# Reading a Nanobody Interface on a DUF374 Domain, Mutation by Mutation

E70 is the residue to notice first. It is a glutamate on a helix of the target, the DUF374 domain-containing protein from Anaerosporobacter, and it carries a full negative charge beside greasy neighbors such as I71 and F62. A binder landing here has to satisfy an acid and cover hydrophobic surface at the same time. Nearby lie a strand (N54 to A58) and the far end of the helix, where Y74, N77 and the adjoining E78 offer an aromatic ring, an amide and a second acid.

Target sequence: MVGDKIAGYWHGDSYSSQLLMRHMGRRHNKVTVLVTADRRGDYIERMLASYHGNVLRAHDGFGMKEVYREIIEYAKNEEGTFATSLDGPLGPYHEPKKLVFFLAEKAKKEMVFLQFNYSHCISMKNRWDQYKIPLPFTKITIRVNDLGMITKKNLKEYKNLLQEF

The binder is a nanobody of 123 residues, numbered sequentially along the chain rather than by an antibody scheme.

Starting design: QVQLVESGGGLVQAGGSLRLSCAASGATLSKLDMTWFRQAPGKEREFVAAVSPSGALTTYLPSVKGRFTISRDNAKNTVYLQMSSLKPEDTAVYYCGGQGRGPSRRSEDYEYWGQGTQVTVSS

The predicted pose of the binder on its target:
Amino acid sequence: MVGDKIAGYWHGDSYSSQLLMRHMGRRHNKVTVLVTADRRGDYIERMLASYHGNVLRAHDGFGMKEVYREIIEYAKNEEGTFATSLDGPLGPYHEPKKLVFFLAEKAKKEMVFLQFNYSHCISMKNRWDQYKIPLPFTKITIRVNDLGMITKKNLKEYKNLLQEF
Amino acid sequence: QVQLVESGGGLVQAGGSLRLSCAASGATLSKLDMTWFRQAPGKEREFVAAVSPSGALTTYLPSVKGRFTISRDNAKNTVYLQMSSLKPEDTAVYYCGGQGRGPSRRSEDYEYWGQGTQVTVSS
Repeated sequence: MVGDKIAGYWHGDSYSSQLLMRHMGRRHNKVTVLVTADRRGDYIERMLASYHGNVLRAHDGFGMKEVYREIIEYAKNEEGTFATSLDGPLGPYHEPKKLVFFLAEKAKKEMVFLQFNYSHCISMKNRWDQYKIPLPFTKITIRVNDLGMITKKNLKEYKNLLQEF
Repeated sequence: QVQLVESGGGLVQAGGSLRLSCAASGATLSKLDMTWFRQAPGKEREFVAAVSPSGALTTYLPSVKGRFTISRDNAKNTVYLQMSSLKPEDTAVYYCGGQGRGPSRRSEDYEYWGQGTQVTVSS
């Protein structure tokens, strides 16, 4: 995975995304993962604790414009991959949020979509994100789909960028 | 001529608590990412925690997550590190640092540094 990208993934693939980010961090690639201040964020941070990547927590109690401005400034100025879920923190399932595309547009960085396929996994179907836990000896295939530069034009119809996946 | 001055260090027994303060003069902290690093004898400086200018974004060294809390009071031009459940391995000189480009875990990314405050945790 080439540095200086904005990477989006489905929230239900967060477990495998964390394994990928740990793998990249162990190879000294700069990786930042944006997580929320809820209990899911605490769990994600604990799972990522042993690698050199950065976990950036966004806390409640601040204005949305203020938080977005600071996230945008971080994404503009930090080298490496900045990763966050497309449909999180609360879904709905596989309905992408504009935030990640907006970050890519403002940071002037290319965006990739991380697509995960599993030979064997448990899918927690009663969760909004249908969270996937890979089974032992599973083959996890990760396709890095290049979405290119996000412009003001294609941001208007950002969901079209994901239609083929 | 930004000056950062740490205070609040001292000797404490394991399991105890301390609150470190970092007061700034010569600059307004509200525009800076602020950090705490620590350095034990014979070791390199180690990242502890960082906070964004508004206080909305934080990141921590994993071994201190849940025990330490970084915060800021921009009206008082001061950053804090609340330390609890202290362990002997937390013994170090704690340094406050500042920059303007987002929270970073690398010491070389911070432009301003204080002189440090000693924290000693005894068994």

In the starting model, the second binding loop (CDR2) does much of the work. The binder's S52 and S54 hydrogen-bond to the target's E70, L57 covers L56, A58, E70 and I71, and the backbones of A56 and T58 pair with those of the target's H59 and R57. The third loop (CDR3) reaches Y74 through P103 and N54 through R105.

Every pose and every ranking below is computed, not measured. Whether any of these designs binds in reality is unknown.

At each step, mutations are made to the running best, and the result is compared with it. Try to guess each outcome before reading on.

## Step 1: Q99->L/R101->K

Both positions are in CDR3. The binder's Q99 has no steady contact with the target, and R101 only grazes the target's N77 and E78. What do a greasy residue at 99 and a shorter positive one at 101 do?

**Result:** The pair ranks better, and both mutations are carried forward. K101 now makes a backbone hydrogen bond to the target's N77, while L99 still touches nothing steadily. Elsewhere, the binder's P53 comes to rest against E70, and T58 loses its packing against H59. The new bond at N77 may help, but the two mutations came together, so neither can be credited alone.

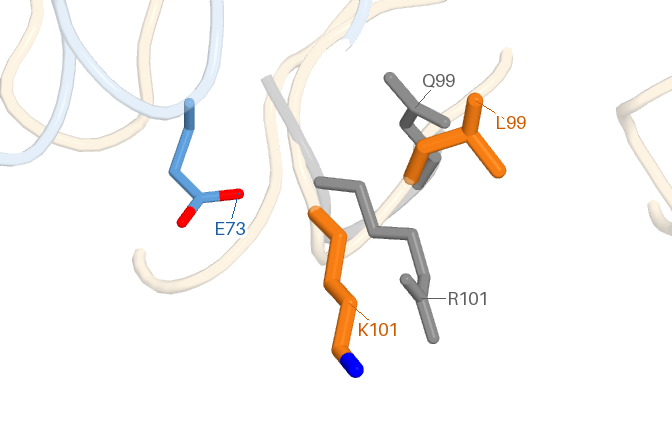
Close-up of Q99->L/R101->K, with the old side chains in gray, the new ones in orange and the target's E73 in blue; the old binder is laid onto the new pose. Throughout, dashed lines are the polar contacts of just the one model drawn; the text follows the consensus of the predictions, so the two can differ.

## Step 2: G55->A/L57->Y

Both positions are in CDR2. The binder's G55 lightly brushes the target's H59 and F62, and L57 sits against L56, A58, E70 and I71. Can this loop take a methyl group at 55 and a polar ring at 57?

**Result:** The variant ranks far worse, and the running best stays. The model finds no dependable placement for it, so there are no new contacts to read. A likely factor is that tyrosine is larger and more polar than the leucine it replaces in a greasy spot, though the change at G55 may share the blame.

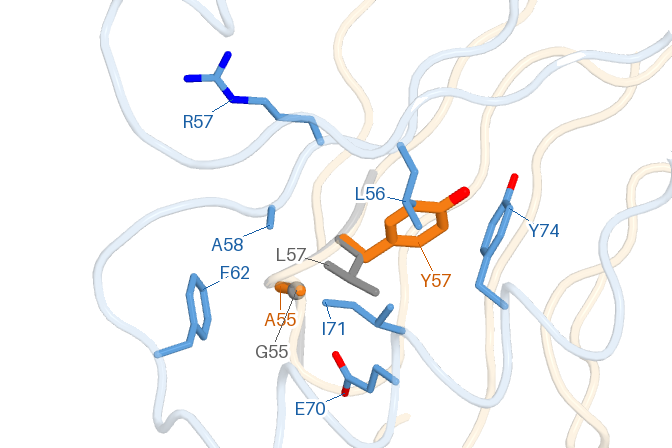
Close-up of G55->A/L57->Y, the variant laid onto the earlier design's pose, with the target's L56, R57, A58, F62, E70, I71 and Y74.

## Step 3: G55->F

Here G55 changes alone. It has no side chain, and it lies close to the target's H59 and F62. Would an aromatic ring find a partner in F62?

**Result:** Computed binding goes down sharply, and F55 is not kept. The predicted pose is too uncertain to give any contacts. Phenylalanine is very much bulkier than glycine, so crowding is the probable reason.

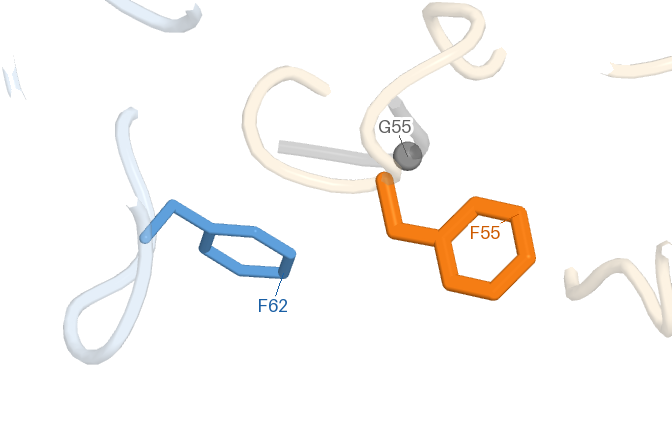
Close-up of G55->F, with the target's F62.

## Step 4: R105->Y

In the running best, the binder's R105, in CDR3, forms a salt bridge with the target's E78. Tyrosine is also large and can hydrogen-bond, but it is neutral. Is that a fair exchange?

**Result:** The mutation is predicted to destabilize the complex by a wide margin, and R105 stays. No trustworthy pose emerges. Tyrosine cannot replace the positive charge facing E78, which probably accounts for part of the loss.

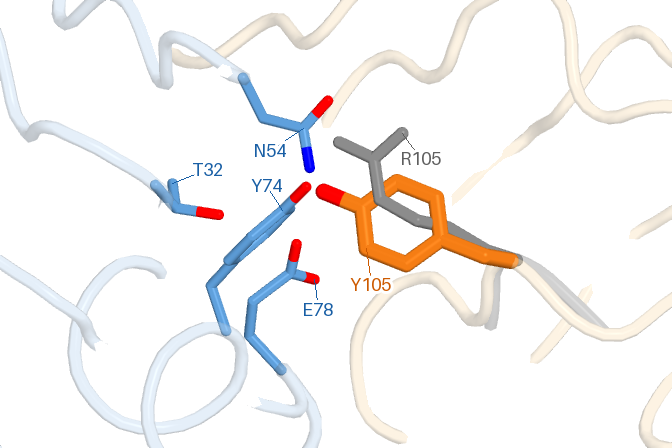
Close-up of R105->Y, the variant laid onto the earlier design's pose, with the target's T32, N54, Y74 and E78.

## Step 5: A56->G/R105->F

The binder's A56, in CDR2, pairs backbone to backbone with the target's H59 and rests its methyl group on F62. R105 still has its salt bridge with E78. What follows from trimming the first and making the second a greasy ring?

**Result:** The double mutant scores far below the running best, which is unchanged. The interface is not confidently placed. Glycine gives up the methyl group that meets F62, and phenylalanine gives up the charge that meets E78; either loss could matter, and this step cannot separate them.

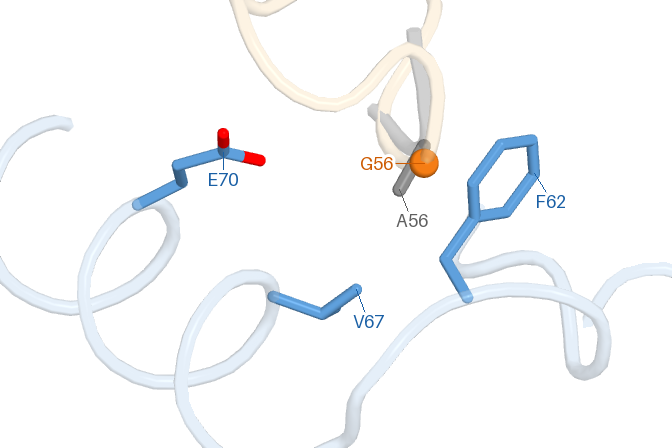
Close-up of A56->G, with the target's F62, V67 and E70.

## Step 6: S52->Q/R105->F

The binder's S52, in CDR2, hydrogen-bonds to the target's E70 and lies against it. Glutamine is polar too, only longer. R105, bridged to E78, again becomes phenylalanine. Does the pair hold?

**Result:** It ranks far worse, and neither mutation is adopted. The model offers no reliable pose. F105 has now been part of two large losses, each time with a partner, and its missing charge is a plausible common cause. Q52 cannot be judged from this step.

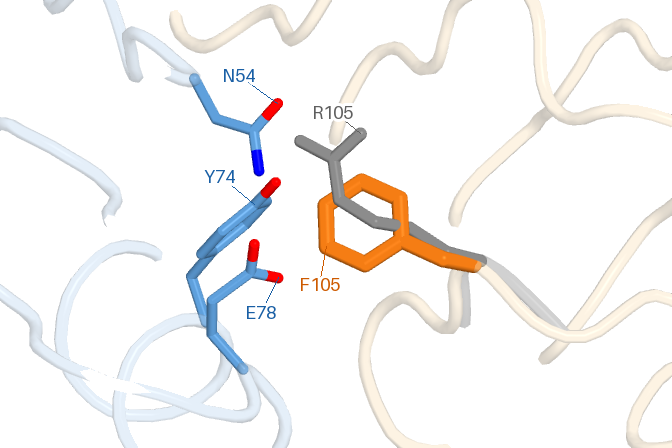
Close-up of R105->F, the variant laid onto the earlier design's pose, with the target's N54, Y74 and E78.

## Step 7: P103->I

The binder's P103, in CDR3, leans on the target's Y74. Isoleucine is also greasy, but it is free of proline's ring. What does that freedom do?

**Result:** The mutation is predicted to stabilize the complex, and I103 joins the running best. I103 keeps its place against Y74 and adds a backbone hydrogen bond to the target's N77. The side chain of R106 now bonds to N77's backbone, while R105 loses its salt bridge with E78. The gains at N77 seem to outweigh that loss, perhaps because proline's ring restricts what its backbone can bond to.

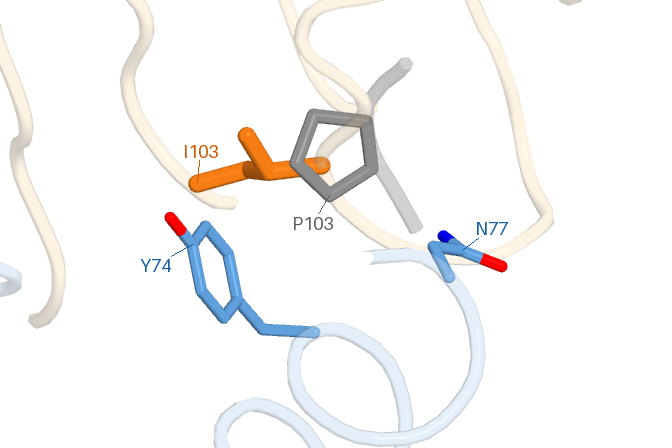
Close-up of P103->I, with the target's Y74 and N77.

## Step 8: S52->A/S54->R

Both serines, in CDR2, hydrogen-bond to the target's E70, and S54 adds a backbone bond to it. Alanine removes one hydroxyl group; arginine brings a positive charge toward an acid. Which effect dominates?

**Result:** Computed binding falls a long way, and both serines stay. The pose shifts. A52 touches E70 without a hydrogen bond, and R54 reaches E70 but also comes close to the target's R69. L57 loses A58, and T58 loses its bond to H59. Like charges repel, so R69 is a probable part of the problem, though the loss of S52's hydroxyl may be another.

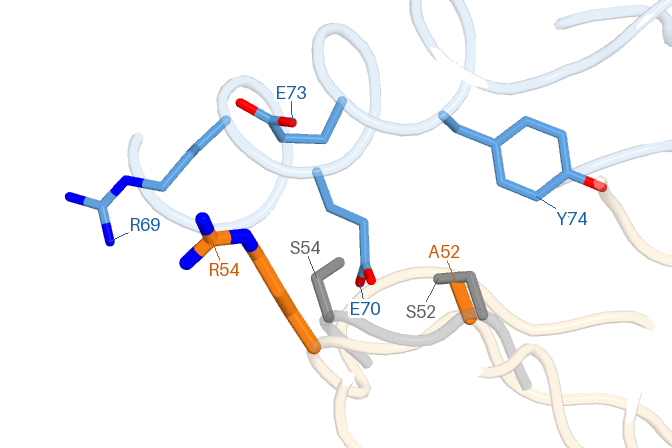
Close-up of S52->A/S54->R, the old binder laid onto the new pose, with the target's R69, E70, E73 and Y74.

## Step 9: A56->V

A56 still pairs with the backbone of the target's H59 and touches F62. Valine is only slightly larger and just as greasy. Is there room for it?

**Result:** The variant ranks far worse, so alanine remains. No pose can be relied on. With a single mutation the loss belongs to V56, and the extra bulk beside F62 is the likeliest reason.

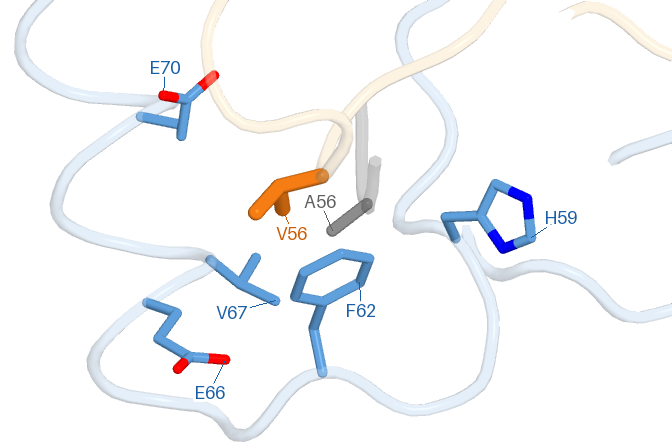
Close-up of A56->V, with the target's H59, F62, E66, V67 and E70.

## Step 10: I103->L

The binder's I103 rests on the target's Y74 and bonds through its backbone to N77. Leucine has the same atoms arranged differently. Does the shape of the side chain matter?

**Result:** Leucine scores below isoleucine, a plain drop rather than a collapse, and I103 is kept. L103 still covers Y74, but its backbone bond to N77 is gone, as is R106's bond there. Losing those bonds probably explains the lower rank.

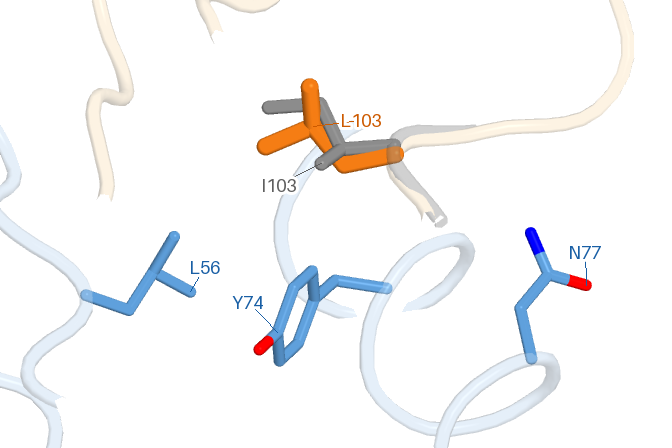
Close-up of I103->L, with the target's L56, Y74 and N77.

## Step 11: I103->L/R105->K

The same leucine returns with a second mutation. In the current running best, the binder's R105 hydrogen-bonds to the target's N54 and lies against it. Lysine keeps the positive charge. Is it an equal substitute?

**Result:** The pair is predicted to destabilize the complex strongly, and neither change is kept. L103 again holds Y74 without the bond to N77, and G102 loses its own backbone bond there. K105 keeps both of R105's contacts with N54. The fall is larger than for L103 alone, which suggests that lysine adds a cost, but the contacts at 105 do not show what it is.

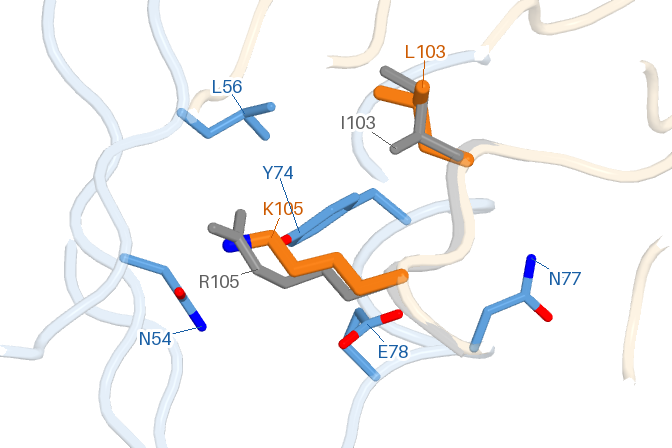
Close-up of I103->L/R105->K, with the target's N54, L56, Y74, N77 and E78.

## Step 12: L57->F

The binder's L57 covers the target's L56, A58, E70 and I71. Phenylalanine is greasy as well, without tyrosine's hydroxyl group. Does the ring fit?

**Result:** Computed binding drops heavily, and L57 stays. The model cannot settle the variant at the site. Since F57 is hydrophobic, polarity is not the trouble here; the ring's size and shape probably are.

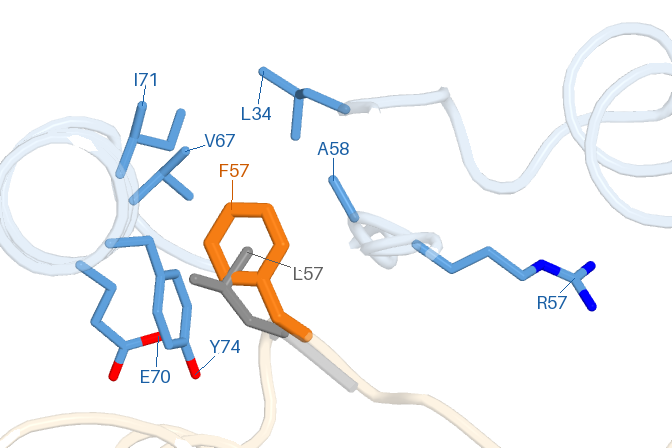
Close-up of L57->F, with the target's L34, R57, A58, V67, E70, I71 and Y74.

## Step 13: S52->N

S52 once more holds the target's E70 by a hydrogen bond and close contact. Asparagine is polar and modestly larger. Can it take over?

**Result:** It ranks far worse, and serine is retained. There is no dependable pose to inspect. This mutation stands alone, so the loss is asparagine's own. Being able to hydrogen-bond is evidently not enough in the model, and size is a reasonable suspect.

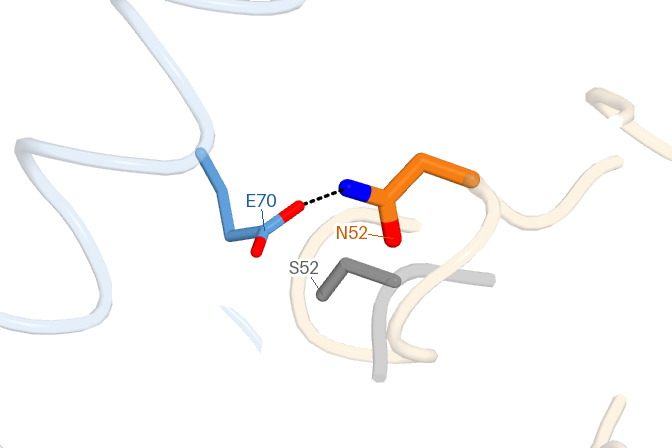
Close-up of S52->N, with the target's E70.

## Step 14: A56->Y/R105->Y

A56 sits by the target's H59 and F62, and R105 by N54. Both become tyrosine. Do two rings add useful surface?

**Result:** The double mutant scores far below the running best, which does not change. Its placement is unresolved. Tyrosine is much bulkier than alanine, and even valine proved costly at 56, so crowding there is likely; Y105 may contribute too.

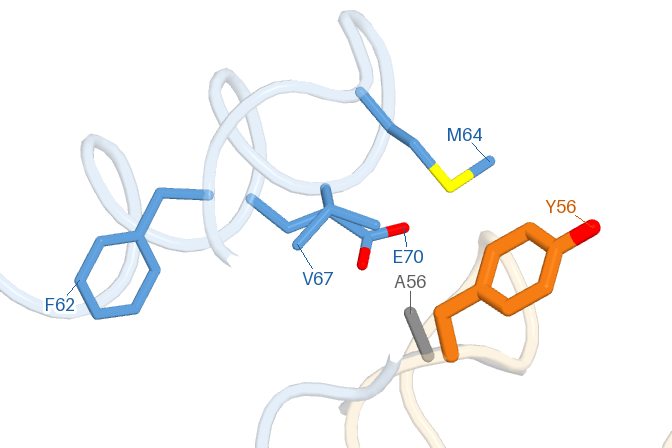
Close-up of A56->Y, with the target's F62, M64, V67 and E70.

## Step 15: G55->N/R106->F

G55 skims the target's H59 and F62, while the side chain of the binder's R106 bonds to N77's backbone. What happens when the glycine gains an amide and the arginine becomes a greasy ring?

**Result:** The pair is predicted to destabilize the complex severely, and both original residues stay. The pose is too doubtful to yield contacts. Phenylalanine's side chain cannot make R106's hydrogen bond, and that may count, but N55 changed at the same time.

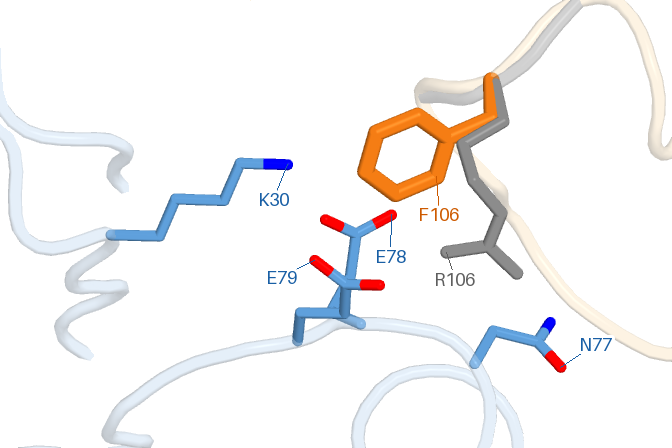
Close-up of R106->F, the variant laid onto the earlier design's pose, with the target's K30, N77, E78 and E79.

## Step 16: P53->S/R105->H

The binder's P53, in CDR2, lies against the target's E70, and R105 bonds to N54. Serine is small and polar; histidine is a polar ring, shorter than arginine. How do they fare together?

**Result:** The variant ranks better, and both mutations enter the running best. S53 hydrogen-bonds to E70. H105 lies against N54, Y74 and E78, hydrogen-bonds to Y74, and makes a backbone bond to E78. T58 also regains H59, though the binder's D33 now sits near E70, acid beside acid. The added polar contacts probably help, but the credit cannot be divided between S53 and H105.

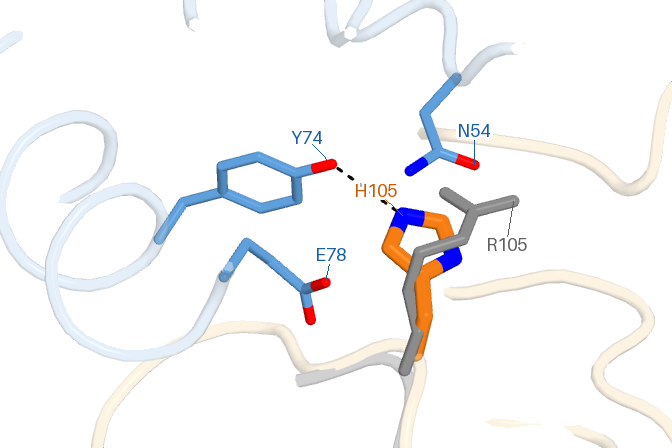
Close-up of R105->H, with the target's N54, Y74 and E78.

## Step 17: S52->R/G102->M

S52 bonds to the target's E70, and G102, in CDR3, makes a backbone hydrogen bond to N77. Arginine could attract the acid, and methionine adds greasy surface. Does opposite charge win?

**Result:** Computed binding goes far down, and neither mutation is kept. No credible pose results. Both newcomers are much larger than the residues they replace, so crowding may cancel any attraction to E70.

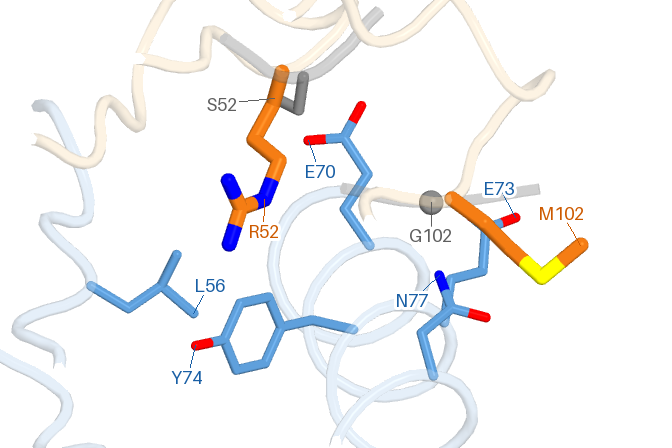
Close-up of S52->R/G102->M, the variant laid onto the earlier design's pose, with the target's L56, E70, E73, Y74 and N77.

## Step 18: G55->Q/G102->D

Two glycines change: G55 near the target's H59 and F62, and G102 at N77. Both gain polar side chains. Can the loops carry them?

**Result:** The variant ranks far worse, and the running best stands. Its position on the target is not resolved. Each mutation puts a side chain where there was none, which is a likely source of strain, and D102 also brings negative charge to a region that holds E73 and E78. The two effects cannot be separated.

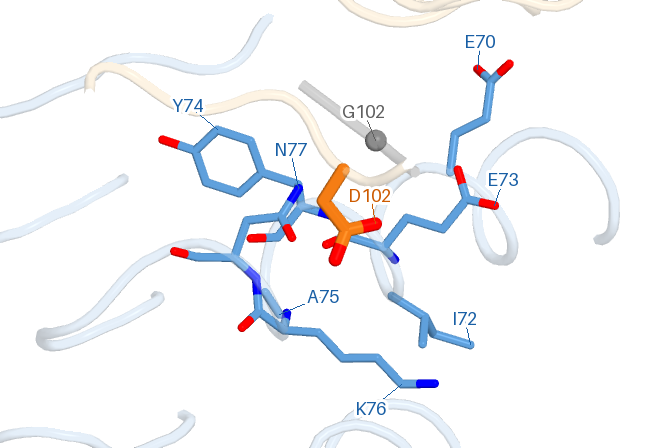
Close-up of G102->D, the variant laid onto the earlier design's pose, with the target's E70, I72, E73, Y74, A75, K76 and N77.

## The overall best

The best design is the one reached at step 16. It differs from the start by P53->S, Q99->L, R101->K, P103->I and R105->H, and it ranks far better than the start, with a confidently predicted interface.

Final design: QVQLVESGGGLVQAGGSLRLSCAASGATLSKLDMTWFRQAPGKEREFVAAVSSSGALTTYLPSVKGRFTISRDNAKNTVYLQMSSLKPEDTAVYYCGGLGKGISHRSEDYEYWGQGTQVTVSS

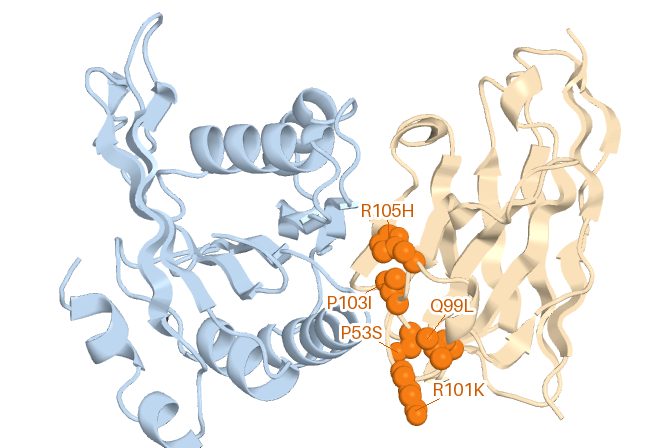
The whole final complex, target in pale blue and binder in pale orange, with the side chains that differ from the start as orange spheres.

## What this target wants from a binder

The predictions favor small, polar residues facing the target's E70. In the final model S52, S53 and S54 all hydrogen-bond to it. Asparagine at 52 fails by itself, and glutamine, alanine and arginine fail in company, so serine is the safest choice there. Arginine at 54, tested only beside A52, risks meeting the target's R69.

The next stretch of CDR2 looks tight. Position 55 favors glycine: phenylalanine fails alone, and alanine, asparagine and glutamine fail in pairs. Position 56 favors alanine, since valine alone is too much, while glycine and tyrosine were tried only with changes at 105. Position 57 favors leucine over aromatic rings, to cover L56, A58, E70 and I71. T58 and T59, never varied, add bonds to the strand.

In CDR3, the model favors backbone hydrogen bonds to N77 from residues 101, 102 and 103. Isoleucine at 103 pairs that bond with cover for Y74; leucine keeps the cover but loses the bond. G102 is best left alone, although its two replacements were each tested with another mutation.

Position 105 resists a simple rule. Histidine, which arrived with S53, touches N54, Y74 and E78. Tyrosine fails alone, phenylalanine fails in pairs, and lysine appears costly despite its charge. Neither a ring nor a positive charge is therefore enough on its own.

Above all, the predictions advise against adding bulk to the CDR2 turn, and against trusting a single attractive feature, such as opposite charge, to make up for a poor fit.